# Nanobody design against a ReqiPepy6 Gp37-like protein

The target was the Virus ReqiPepy6 Gp37-like protein from Bacillales.

Target sequence: MNSFKRESNIIMGRASLSSYYFDYEFDVEYTDEPKKNHAEVTFYNLSSDRINRISRGDPLIINAGYENDVGSCFVGVVYEADTTKEGVDRETTVKAVDGTDQRDKLRVNKTYKEGTRASQIITDLCNIVGLSVGALNLPNDVQYRQGKHEAGTILYRLRLLAEDCGAKFNINKGLAYFRPPGEGDEVRFIFSPERGLVGSPEPFVEEDEDGNEIKGYNVKALLNHRVQADSIIEIKSKNVNGSFRVRKANHSGQTDGDEWYTEMEVVE

Starting nanobody, numbered sequentially along the chain: QVQLVESGGGLVQAGGSLRLSCAASGFTVDDKLMYWYRQAPGKEREWVAAIAKYDDRTEYADSVKGRFTISRDNAKNTVYLQMNSLKPEDTAVYYCYVPLGKYYWGQGTQVTVSA

This is the structural model for those sequences.
Amino acid sequence: MNSFKRESNIIMGRASLSSYYFDYEFDVEYTDEPKKNHAEVTFYNLSSDRINRISRGDPLIINAGYENDVGSCFVGVVYEADTTKEGVDRETTVKAVDGTDQRDKLRVNKTYKEGTRASQIITDLCNIVGLSVGALNLPNDVQYRQGKHEAGTILYRLRLLAEDCGAKFNINKGLAYFRPPGEGDEVRFIFSPERGLVGSPEPFVEEDEDGNEIKGYNVKALLNHRVQADSIIEIKSKNVNGSFRVRKANHSGQTDGDEWYTEMEVVE
Amino acid sequence: QVQLVESGGGLVQAGGSLRLSCAASGFTVDDKLMYWYRQAPGKEREWVAAIAKYDDRTEYADSVKGRFTISRDNAKNTVYLQMNSLKPEDTAVYYCYVPLGKYYWGQGTQVTVSA
């Protein structure tokens, strides 16, 4: 039986700030789209020395969970830190993205020789943009027999290269993933009313760009660090049972408050 | 009603010691994250020491580490700051603080360290 004592720490630069000694809250957003994921941490009454040590580009890692079950909700780098006052109290808000803080703007103008494979180009572009590859599972590793000219925003070129190979591109915790559509990482955790599921999953229906129906659920759970975009989760509840792919997720927590949840959009 | 009342401040010579007390009411201190802060003239209120949520582990600002000790006495519902080897730089108003969904501060106690 797991403890319900909430536990967290923030790694920021060279410092580790434990929820046992620091008052803060966090918000982390994940998407299965090939764009940066965002995190925000607000620290309450952080010392001037600690505020002054916060630098753009510092690592930011948000670890959260329950006693004996803590893991990373977010791994990235700081791009902004601001301190404001409310009366005598100070609030320091630190914003971070996975990967580099300028990744969306990095451009390439490079020609790859004839015979170069998409996997070679993907690896090179990931290195240039500062992304390590977490998975490179290409259904068809296209060979560009006449070579390939890549010009433009690197993340956009990576998406197109993935599409050429029958794969989808996304970023989680600073790692790039190239996988067949619908493939993901199975979470070793069953969500049920007794195991963190909050309320009942709420159905939704929407249309994709081609007019196809997308069916899924909005799911709320007690904070679970295992969940990120493209996680495969299992739900066992009265009205919803099965395995689902997470396409969007949010982790939110208050070290001294009521918020300690993972909210997910999941699809069959 | 949550209240924090600090006491034990005063004038002391450099190298001396003081013990501050923070008497709490409206909640129990025994498993709460609690702090001491201080505010020197013309400066922002700054973190000094913390005693952890759920147990008695402690953390300190670098400037006071090894000289100050935070503790609590659950029977008296009181948090203490033992200050040793005091320096003129330690001159400030010292505040007890607890985050219970809102900001709860005491009224402060003046500590003055003369050369």
């Amino acid at each position: 039986m797991n403890s319900f004592k909430r536990e967290s720490n923030i790694i920021m630069g060279r410092a580790s700030l434990s929820s046992y000694y620091f008052d803060y809250e966090f918000d982390v957003e994940y998407t299965d789209e090939p764009k940066k994921n965002h995190a925000e941490v607000t620290f309450y009454n952080l010392s001037s020395d600690r505020i002054n040590r916060i630098s753009r580009g510092d690592p930011l890692i948000i670890n959260a969970g329950y006693e004996n079950d803590v893991g990373s909700c977010f791994v990235g780098v700081v791009y902004e830190a601001d301190t404001t006052k409310e009366g005598v109290d100070r609030e320091t808000t630190v914003k971070a993205v996975d990967g580099t803080d300028q990744r969306d703007k990095l451009r390439v103008n490079k020609t790859y020789k004839e015979g170069t494979r998409a996997s070679q180009i993907i690896t090179d572009l990931c290195n240039i943009v500062g992304l390590s590859v977490g998975a490179l599972n290409l259904p068809n590793d296209v060979q560009y027999r006449q070579g390939k000219h890549e010009a433009g925003t690197i993340l956009y070129r990576l998406r197109l290269l993935a599409e050429d190979c029958g794969a989808k591109f996304n970023i989680n915790k600073g790692l790039a993933y190239f996988r067949p559509p619908g493939e993901g990482d199975e979470v070793r955790f069953i969500f049920s009313p007794e195991r963190g599921l909050v309320g009942s999953p709420e159905p939704f229906v929407e249309e994709d760009e081609d007019g196809n129906e997308i069916k899924g659920y909005n799911v709320k759970a007690l904070l679970n660090h295992r969940v990120q975009a493209d996680s495969i989760i299992e739900i066992k509840s009265k009205n919803v049972n099965g395995s689902f792919r997470v396409r969007k997720a949010n982790h939110s927590g208050q070290t001294d408050g009521d918020e300690w949840y993972t909210e997910m959009e999941v699809v069959e | 009603q949550v209240q924090l009342v600090e006491s034990g401040g005063g004038l002391v010579q450099a190298g001396g010691s003081l013990r501050l007390s923070c008497a709490a009411s409206g909640f129990t201190v025994d498993d709460k994250l609690m702090y001491w802060y201080r505010q020197a003239p013309g400066k922002e209120r700054e973190w000094v020491a913390a005693i952890a949520k759920y147990d008695d582990r402690t953390e300190y600002a670098d400037s006071v580490k090894g000289r100050f000790t935070i503790s609590r006495d659950n029977a008296k519902n009181t948090v203490y700051l033992q200050m040793n080897s005091l320096k003129p730089e330690d001159t400030a108003v010292y505040y007890c603080y607890v985050p219970l969904g809102k900001y709860y501060w005491g009224q402060g106690t003046q500590v003055t360290v003369s050369a």

All structures and binding outcomes here were computed, and none rests on a measurement.

## CDR1 and CDR2 beside the target's Tyr20 and Tyr21

The first step was A52W in CDR2, where the binder's alanine lay against the target's Tyr20 and Tyr21. The variant was a far poorer predicted binder than its parent, the best design so far, and was dropped. It could not be placed reliably on the target. When a side chain as short as a methyl group already reaches its neighbours, there is probably little room for an indole.

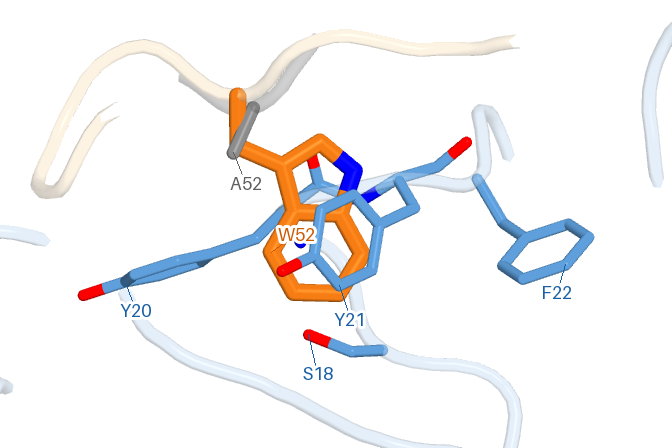
A52W laid onto the parent's pose near the target's Ser18, Tyr20, Tyr21 and Phe22, with the old side chain gray, the new one orange and target residues blue. In every panel, a dashed line is a polar contact in that particular model; a bond that most other predictions lack is treated as absent in the text.

Step 2 combined Y35N in CDR1 with E59Q in CDR2. The binder's Tyr35 had hydrogen-bonded to the backbone of the target's Tyr21 and Asp23, and both it and Glu59 rested against Tyr21. The pair came out far behind in the prediction, so neither swap was kept. No dependable pose emerged. Asparagine may have been too short to reach the target backbone, but the loss of charge at 59 could also have mattered.

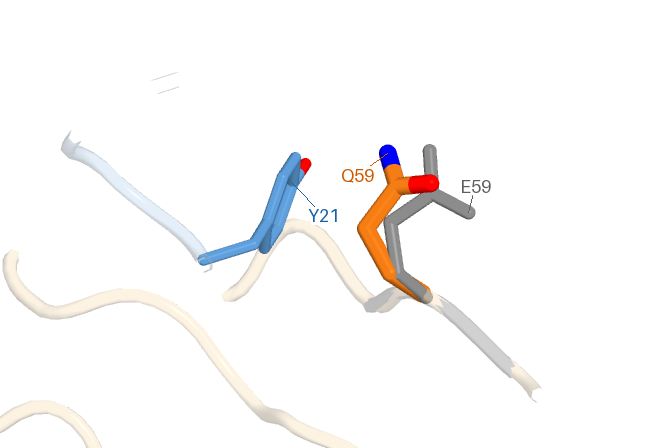
E59Q superimposed on the parent's pose beside the target's Tyr21.

Step 3 paired L33F in CDR1 with E59R, replacing binder residues that both leaned on the target's Tyr21. Together they were expected to reduce affinity sharply, and the parent stayed. The binding geometry was again uncertain. A rigid phenyl ring might have crowded Tyr21, or the charge reversal might have been unwelcome; the paired swaps could not distinguish these.

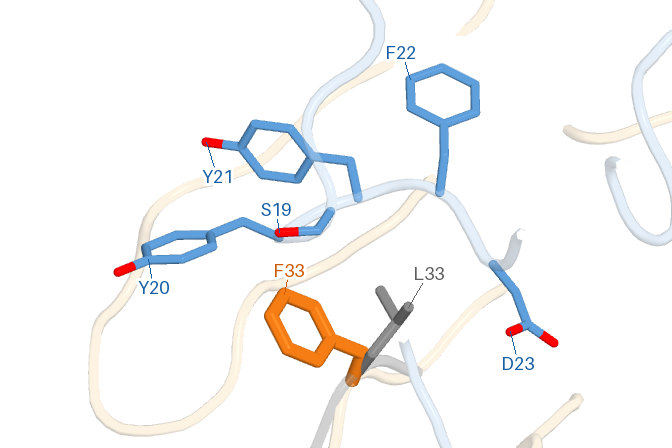
L33F overlaid on the parent's pose, with the target's Ser19 through Asp23.

Step 4 was Y54W, at a CDR2 tyrosine that touched the target's Tyr20. Predicted binding was essentially unchanged, and the swap was not retained. The tryptophan lay against the target's Lys5 instead. Meanwhile the binder's Arg57 gained a hydrogen bond to Tyr20, and its Lys53 lost a main-chain bond to the same residue. This looked like an even trade at a position with room to spare.

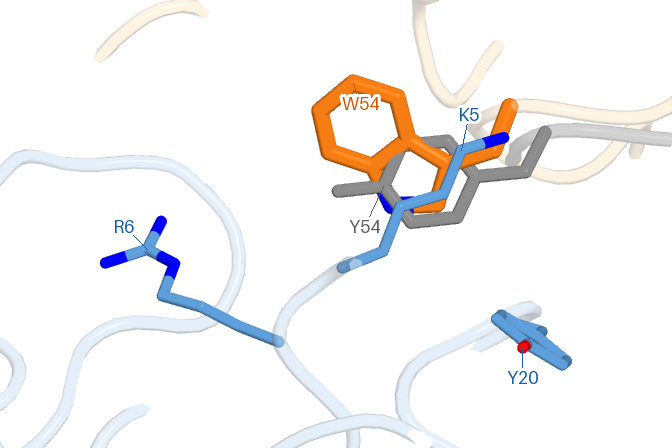
Y54W with the target's Lys5, Arg6 and Tyr20.

## Across the three CDRs

Step 5 brought together D55G in CDR2 and Y103W in CDR3. The binder's Asp55 only grazed the target's Tyr20, while Tyr103 sat against the target's Tyr44 and Asp89 and hydrogen-bonded to Glu91. This was a poorer predicted binder and was set aside. Trp103 touched the same target residues but without the hydrogen bond, and Gly55 made no consistent contact. The binder's Lys53 lost its main-chain bond to Tyr20, and Tyr54 lost its packing there. Glycine may have loosened CDR2, though the tryptophan's share of the effect was unknown.

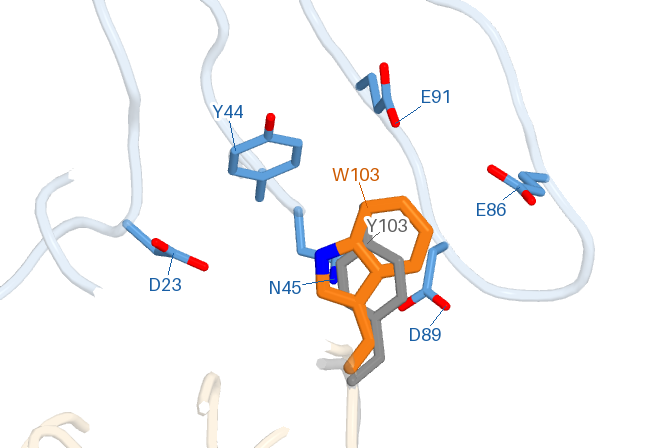
Y103W among the target's Asp23, Tyr44, Asn45, Glu86, Asp89 and Glu91.

Step 6 tried Y35W alone, at the binder tyrosine that packed on the target's Tyr21 and bonded to the backbone of Tyr21 and Asp23. It came out behind in the prediction and was discarded. The indole spread across the target's Tyr21, Phe22, Asp23 and Asn45, and the binder's Pro99 picked up a contact with Asp256. Trp35 kept the backbone bond to Tyr21 but lost the one to Asp23. Broader packing apparently did not make up for a well-placed hydroxyl, which can both donate and accept hydrogen bonds, whereas the indole NH only donates.

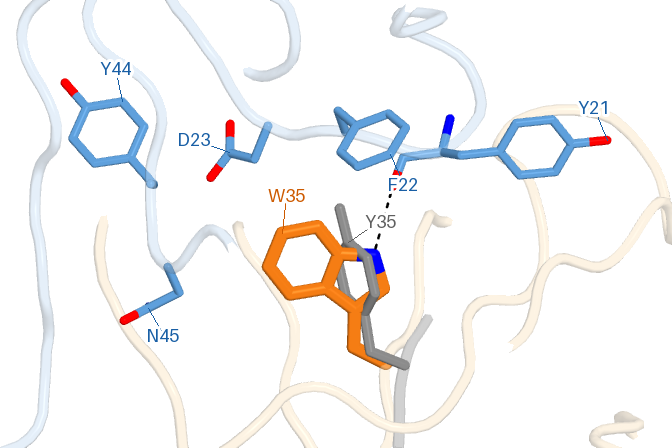
Y35W with the target's Tyr21, Phe22, Asp23, Tyr44 and Asn45.

With A52F, step 7 returned to the binder's alanine against the target's Tyr20 and Tyr21. Affinity was expected to fall steeply, so alanine remained. As with tryptophan, the prediction found no convincing pose. Each aromatic had been tested alone here, which strengthened the inference that the space was too tight for a ring.

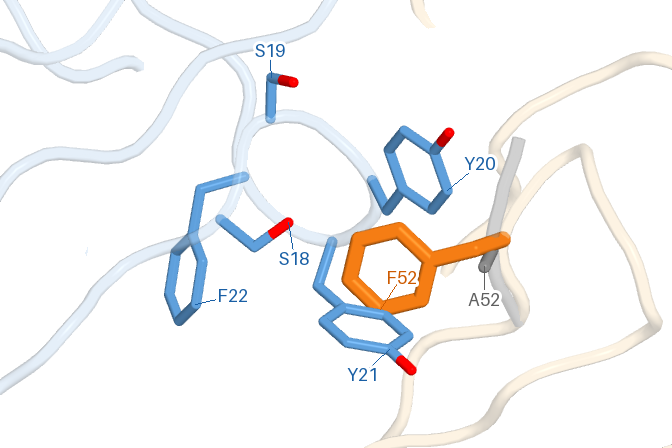
A52F laid onto the parent's pose, with the target's Ser18 through Phe22.

Step 8 was D55M, at the binder aspartate that just brushed the target's Tyr20. The result was a poorer predicted binder, and it was not carried forward. Its placement on the target was uncertain, and so slight an original contact did not explain the loss. Aspartate often stabilizes turns by bonding to nearby backbone NH groups, which neither methionine nor a glycine side chain can do, so Asp55 may have helped shape CDR2.

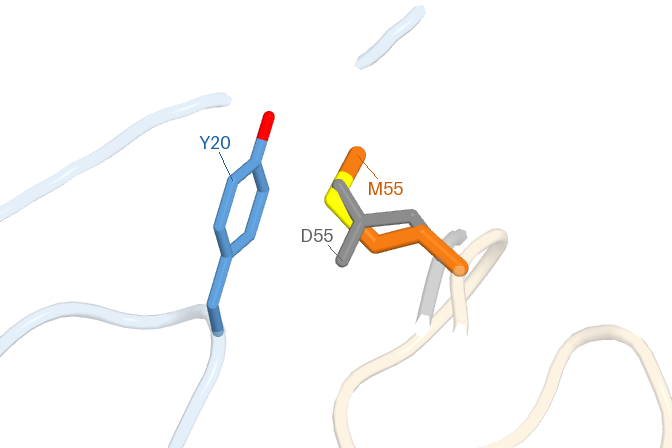
D55M near the target's Tyr20.

## Position 33 in CDR1

Step 9 made the swap L33I, where the binder's leucine rested on the target's Tyr21. The variant was a better predicted binder and became the new parent. Isoleucine reached Tyr20 as well as Tyr21. Elsewhere on the binder, Lys32 formed a salt bridge with the target's Asp256, Pro99 touched that same aspartate, and Arg57 hydrogen-bonded to Tyr20. In exchange, Lys53 gave up its bonds to the backbone of the target's Tyr20 and Thr255, and Tyr54 came off Tyr20. Isoleucine has the volume of leucine but branches closer to the backbone, so the gain probably came from shape and a reseating of the nearby loops.

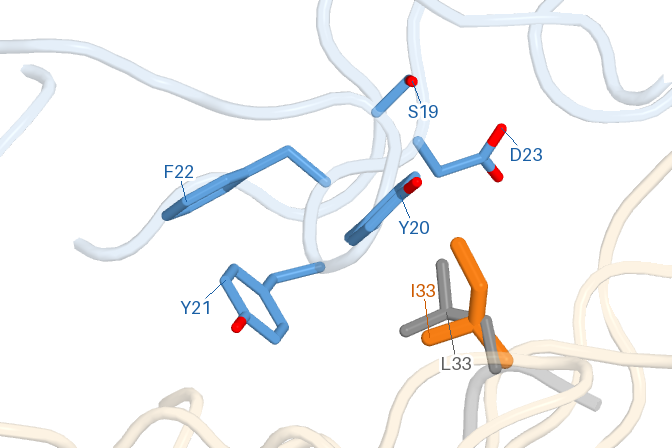
L33I beside the target's Ser19 through Asp23.

Step 10 followed with I33W, replacing the binder side chain that now spanned the target's Tyr20 and Tyr21. It came out far behind in the prediction, and isoleucine was kept. No trustworthy pose was obtained. The site seemed to suit a compact aliphatic group and to lack room for a large ring. That also fitted the earlier L33F variant, although E59R had accompanied it.

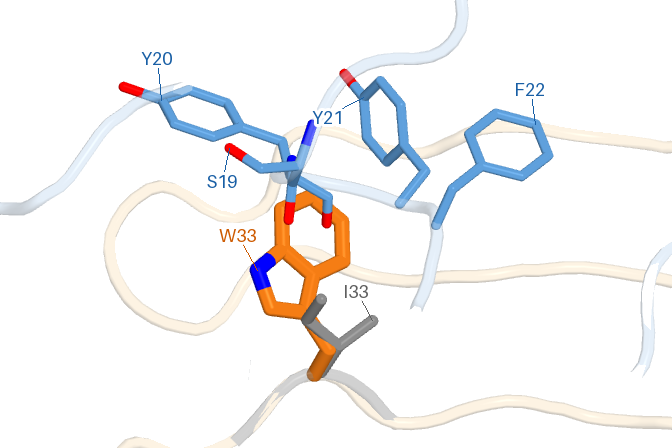
I33W superimposed on the parent's pose, with the target's Ser19 through Phe22.

## CDR3 and Tyr35 around the target's Asp23 and Tyr44

Step 11, Y103F, removed the hydroxyl from the binder tyrosine that packed on the target's Tyr44 and Asp89 and bonded to Glu91. The prediction put it about level with the parent, which was retained. The phenyl ring preserved the packing, while the Glu91 bond disappeared, as did the salt bridge from the binder's Lys32 to the target's Asp256. Neither seemed essential, perhaps because water can satisfy such polar groups about as well as a partner protein can.

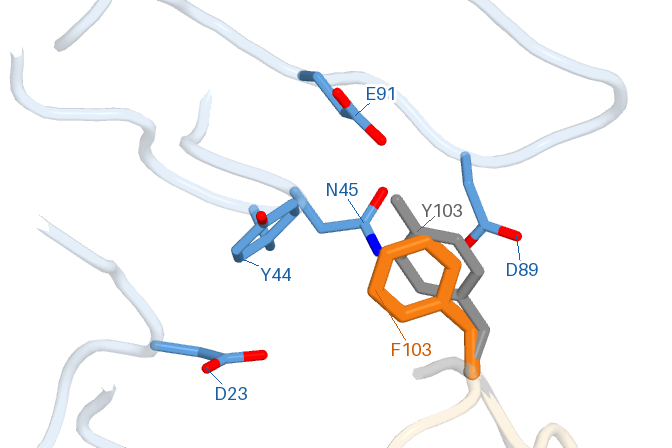
Y103F with the target's Asp23, Tyr44, Asn45, Asp89 and Glu91.

Step 12 was P99F in CDR3, where the binder's proline touched the target's Asp23 and Asp256. This swap was expected to enhance affinity, and it joined L33I in the parent. Phenylalanine kept Asp23 and traded Asp256 for the target's Tyr44. The binder's Ile33 extended its contact to the target's Phe22, Tyr35 hydrogen-bonded to Asp23, and Glu44 formed a salt bridge with Arg90. Some packing was lost, including that of the binder's Tyr35 on Tyr21 and Tyr37 on Asn45. The ring probably filled space beside Tyr44 that proline could not reach.

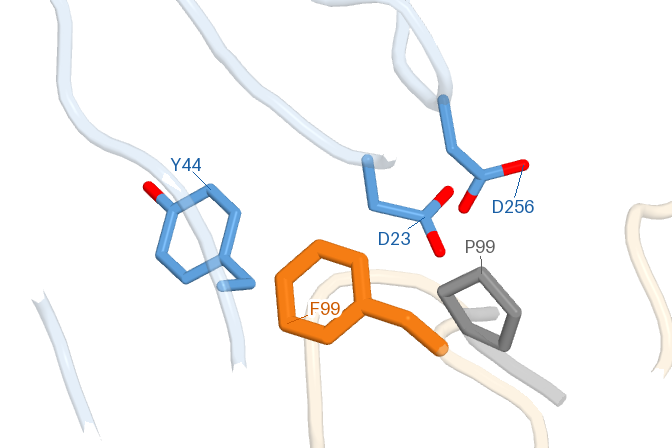
P99F among the target's Asp23, Tyr44 and Asp256.

In step 13, K102G removed a CDR3 side chain that had no persistent contact with the target. Predicted affinity hardly moved, and lysine stayed. Glycine made no lasting contact either, as would be expected of a position facing solvent.

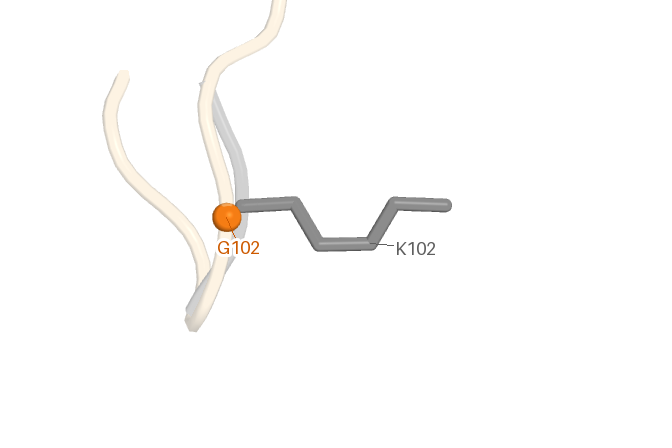
K102G, with no target residue near enough to be drawn.

Step 14 applied Y35W to the current parent, in which the binder's Tyr35 hydrogen-bonded to the target's Asp23 and to the backbone of Tyr21. Once more it was a poorer predicted binder, and tyrosine was retained. The tryptophan packed on Tyr21 but made neither bond. In both backgrounds the swap had cost a bond to Asp23, suggesting that this position depended on polar geometry more than on bulk.

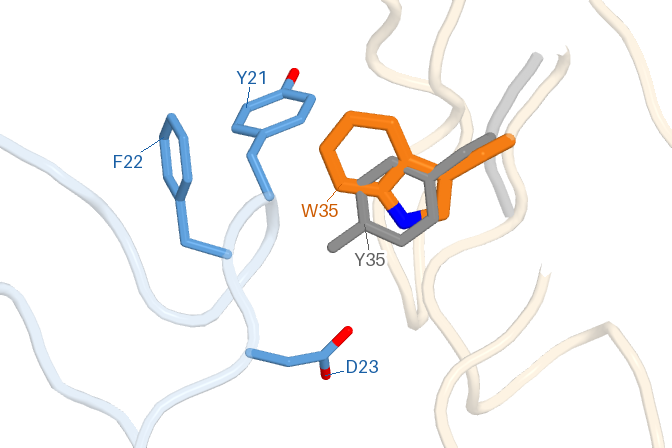
Y35W beside the target's Tyr21, Phe22 and Asp23.

Step 15 combined F99Y and Y103V. The binder's Phe99 lay against the target's Asp23 and Tyr44. In this parent, Tyr103 touched the target's Tyr44, Asn45 and Asp89 and bonded to the backbone of Arg90. The pair came out ahead in the prediction, and both swaps were kept. Tyr99 held the existing contacts, added the target's Glu25 and Asp256, and hydrogen-bonded to Glu25, while Val103 touched only Tyr44. The binder's Tyr37 regained Asn45 packing, Arg57 left Tyr20, and the backbone bond made by Tyr35 shifted from Tyr21 to Asp23. A hydroxyl plausibly suited this acidic patch, and valine may have given CDR3 room to settle, but neither swap was tested alone.

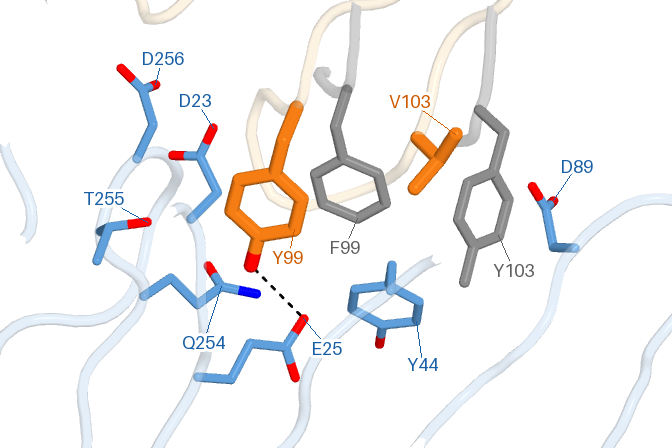
F99Y and Y103V with the target's Asp23, Glu25, Tyr44, Asp89, Gln254, Thr255 and Asp256.

## The interface as a whole

The best design came from step 15 and differed from the start by L33I, P99Y and Y103V. It was a far better predicted binder than the starting nanobody, with a confidently modelled interface.

Final sequence: QVQLVESGGGLVQAGGSLRLSCAASGFTVDDKIMYWYRQAPGKEREWVAAIAKYDDRTEYADSVKGRFTISRDNAKNTVYLQMNSLKPEDTAVYYCYVYLGKVYWGQGTQVTVSA

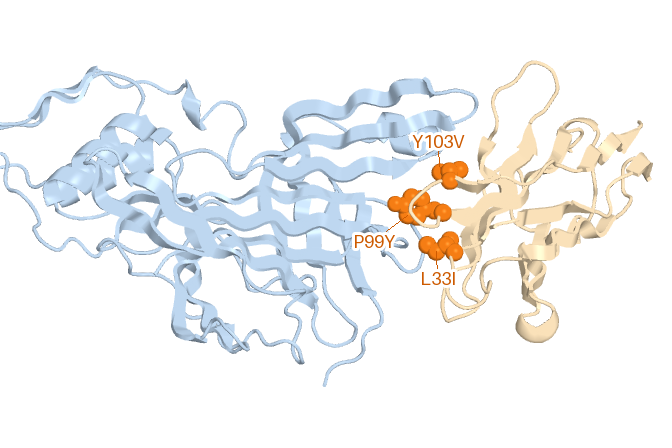
The whole final complex, with the target pale blue, the binder pale orange and the side chains that differ from the start as orange spheres.

Against the target's aromatic stretch of Tyr20, Tyr21 and Phe22, the predictions favored compact hydrophobic side chains: isoleucine at binder position 33 and alanine at 52. Around the target's Asp23 and Tyr44, they favored tyrosine at 35 for its hydrogen bonds and an aromatic ring at 99. The best design had tyrosine there, bonded to the target's Glu25, with valine alongside at 103. Positions 54 and 102 tolerated the swaps tried, and 103 did not need its hydroxyl.

Residues that were never varied completed the modelled interface. The binder's Lys32 paired with the target's Asp256, and its Glu44 with Lys85 and Arg90. Its Tyr37, Tyr97 and Trp105 gathered around the target's Asn45, with Trp105 also reaching Val88 and Asp89.

The predictions argued most strongly against large rings at binder positions 33 and 52, and also against tryptophan at 35 and methionine at 55. Glu59 was only replaced in pairs that fared much worse, so its own role remained open, and keeping it is the cautious choice.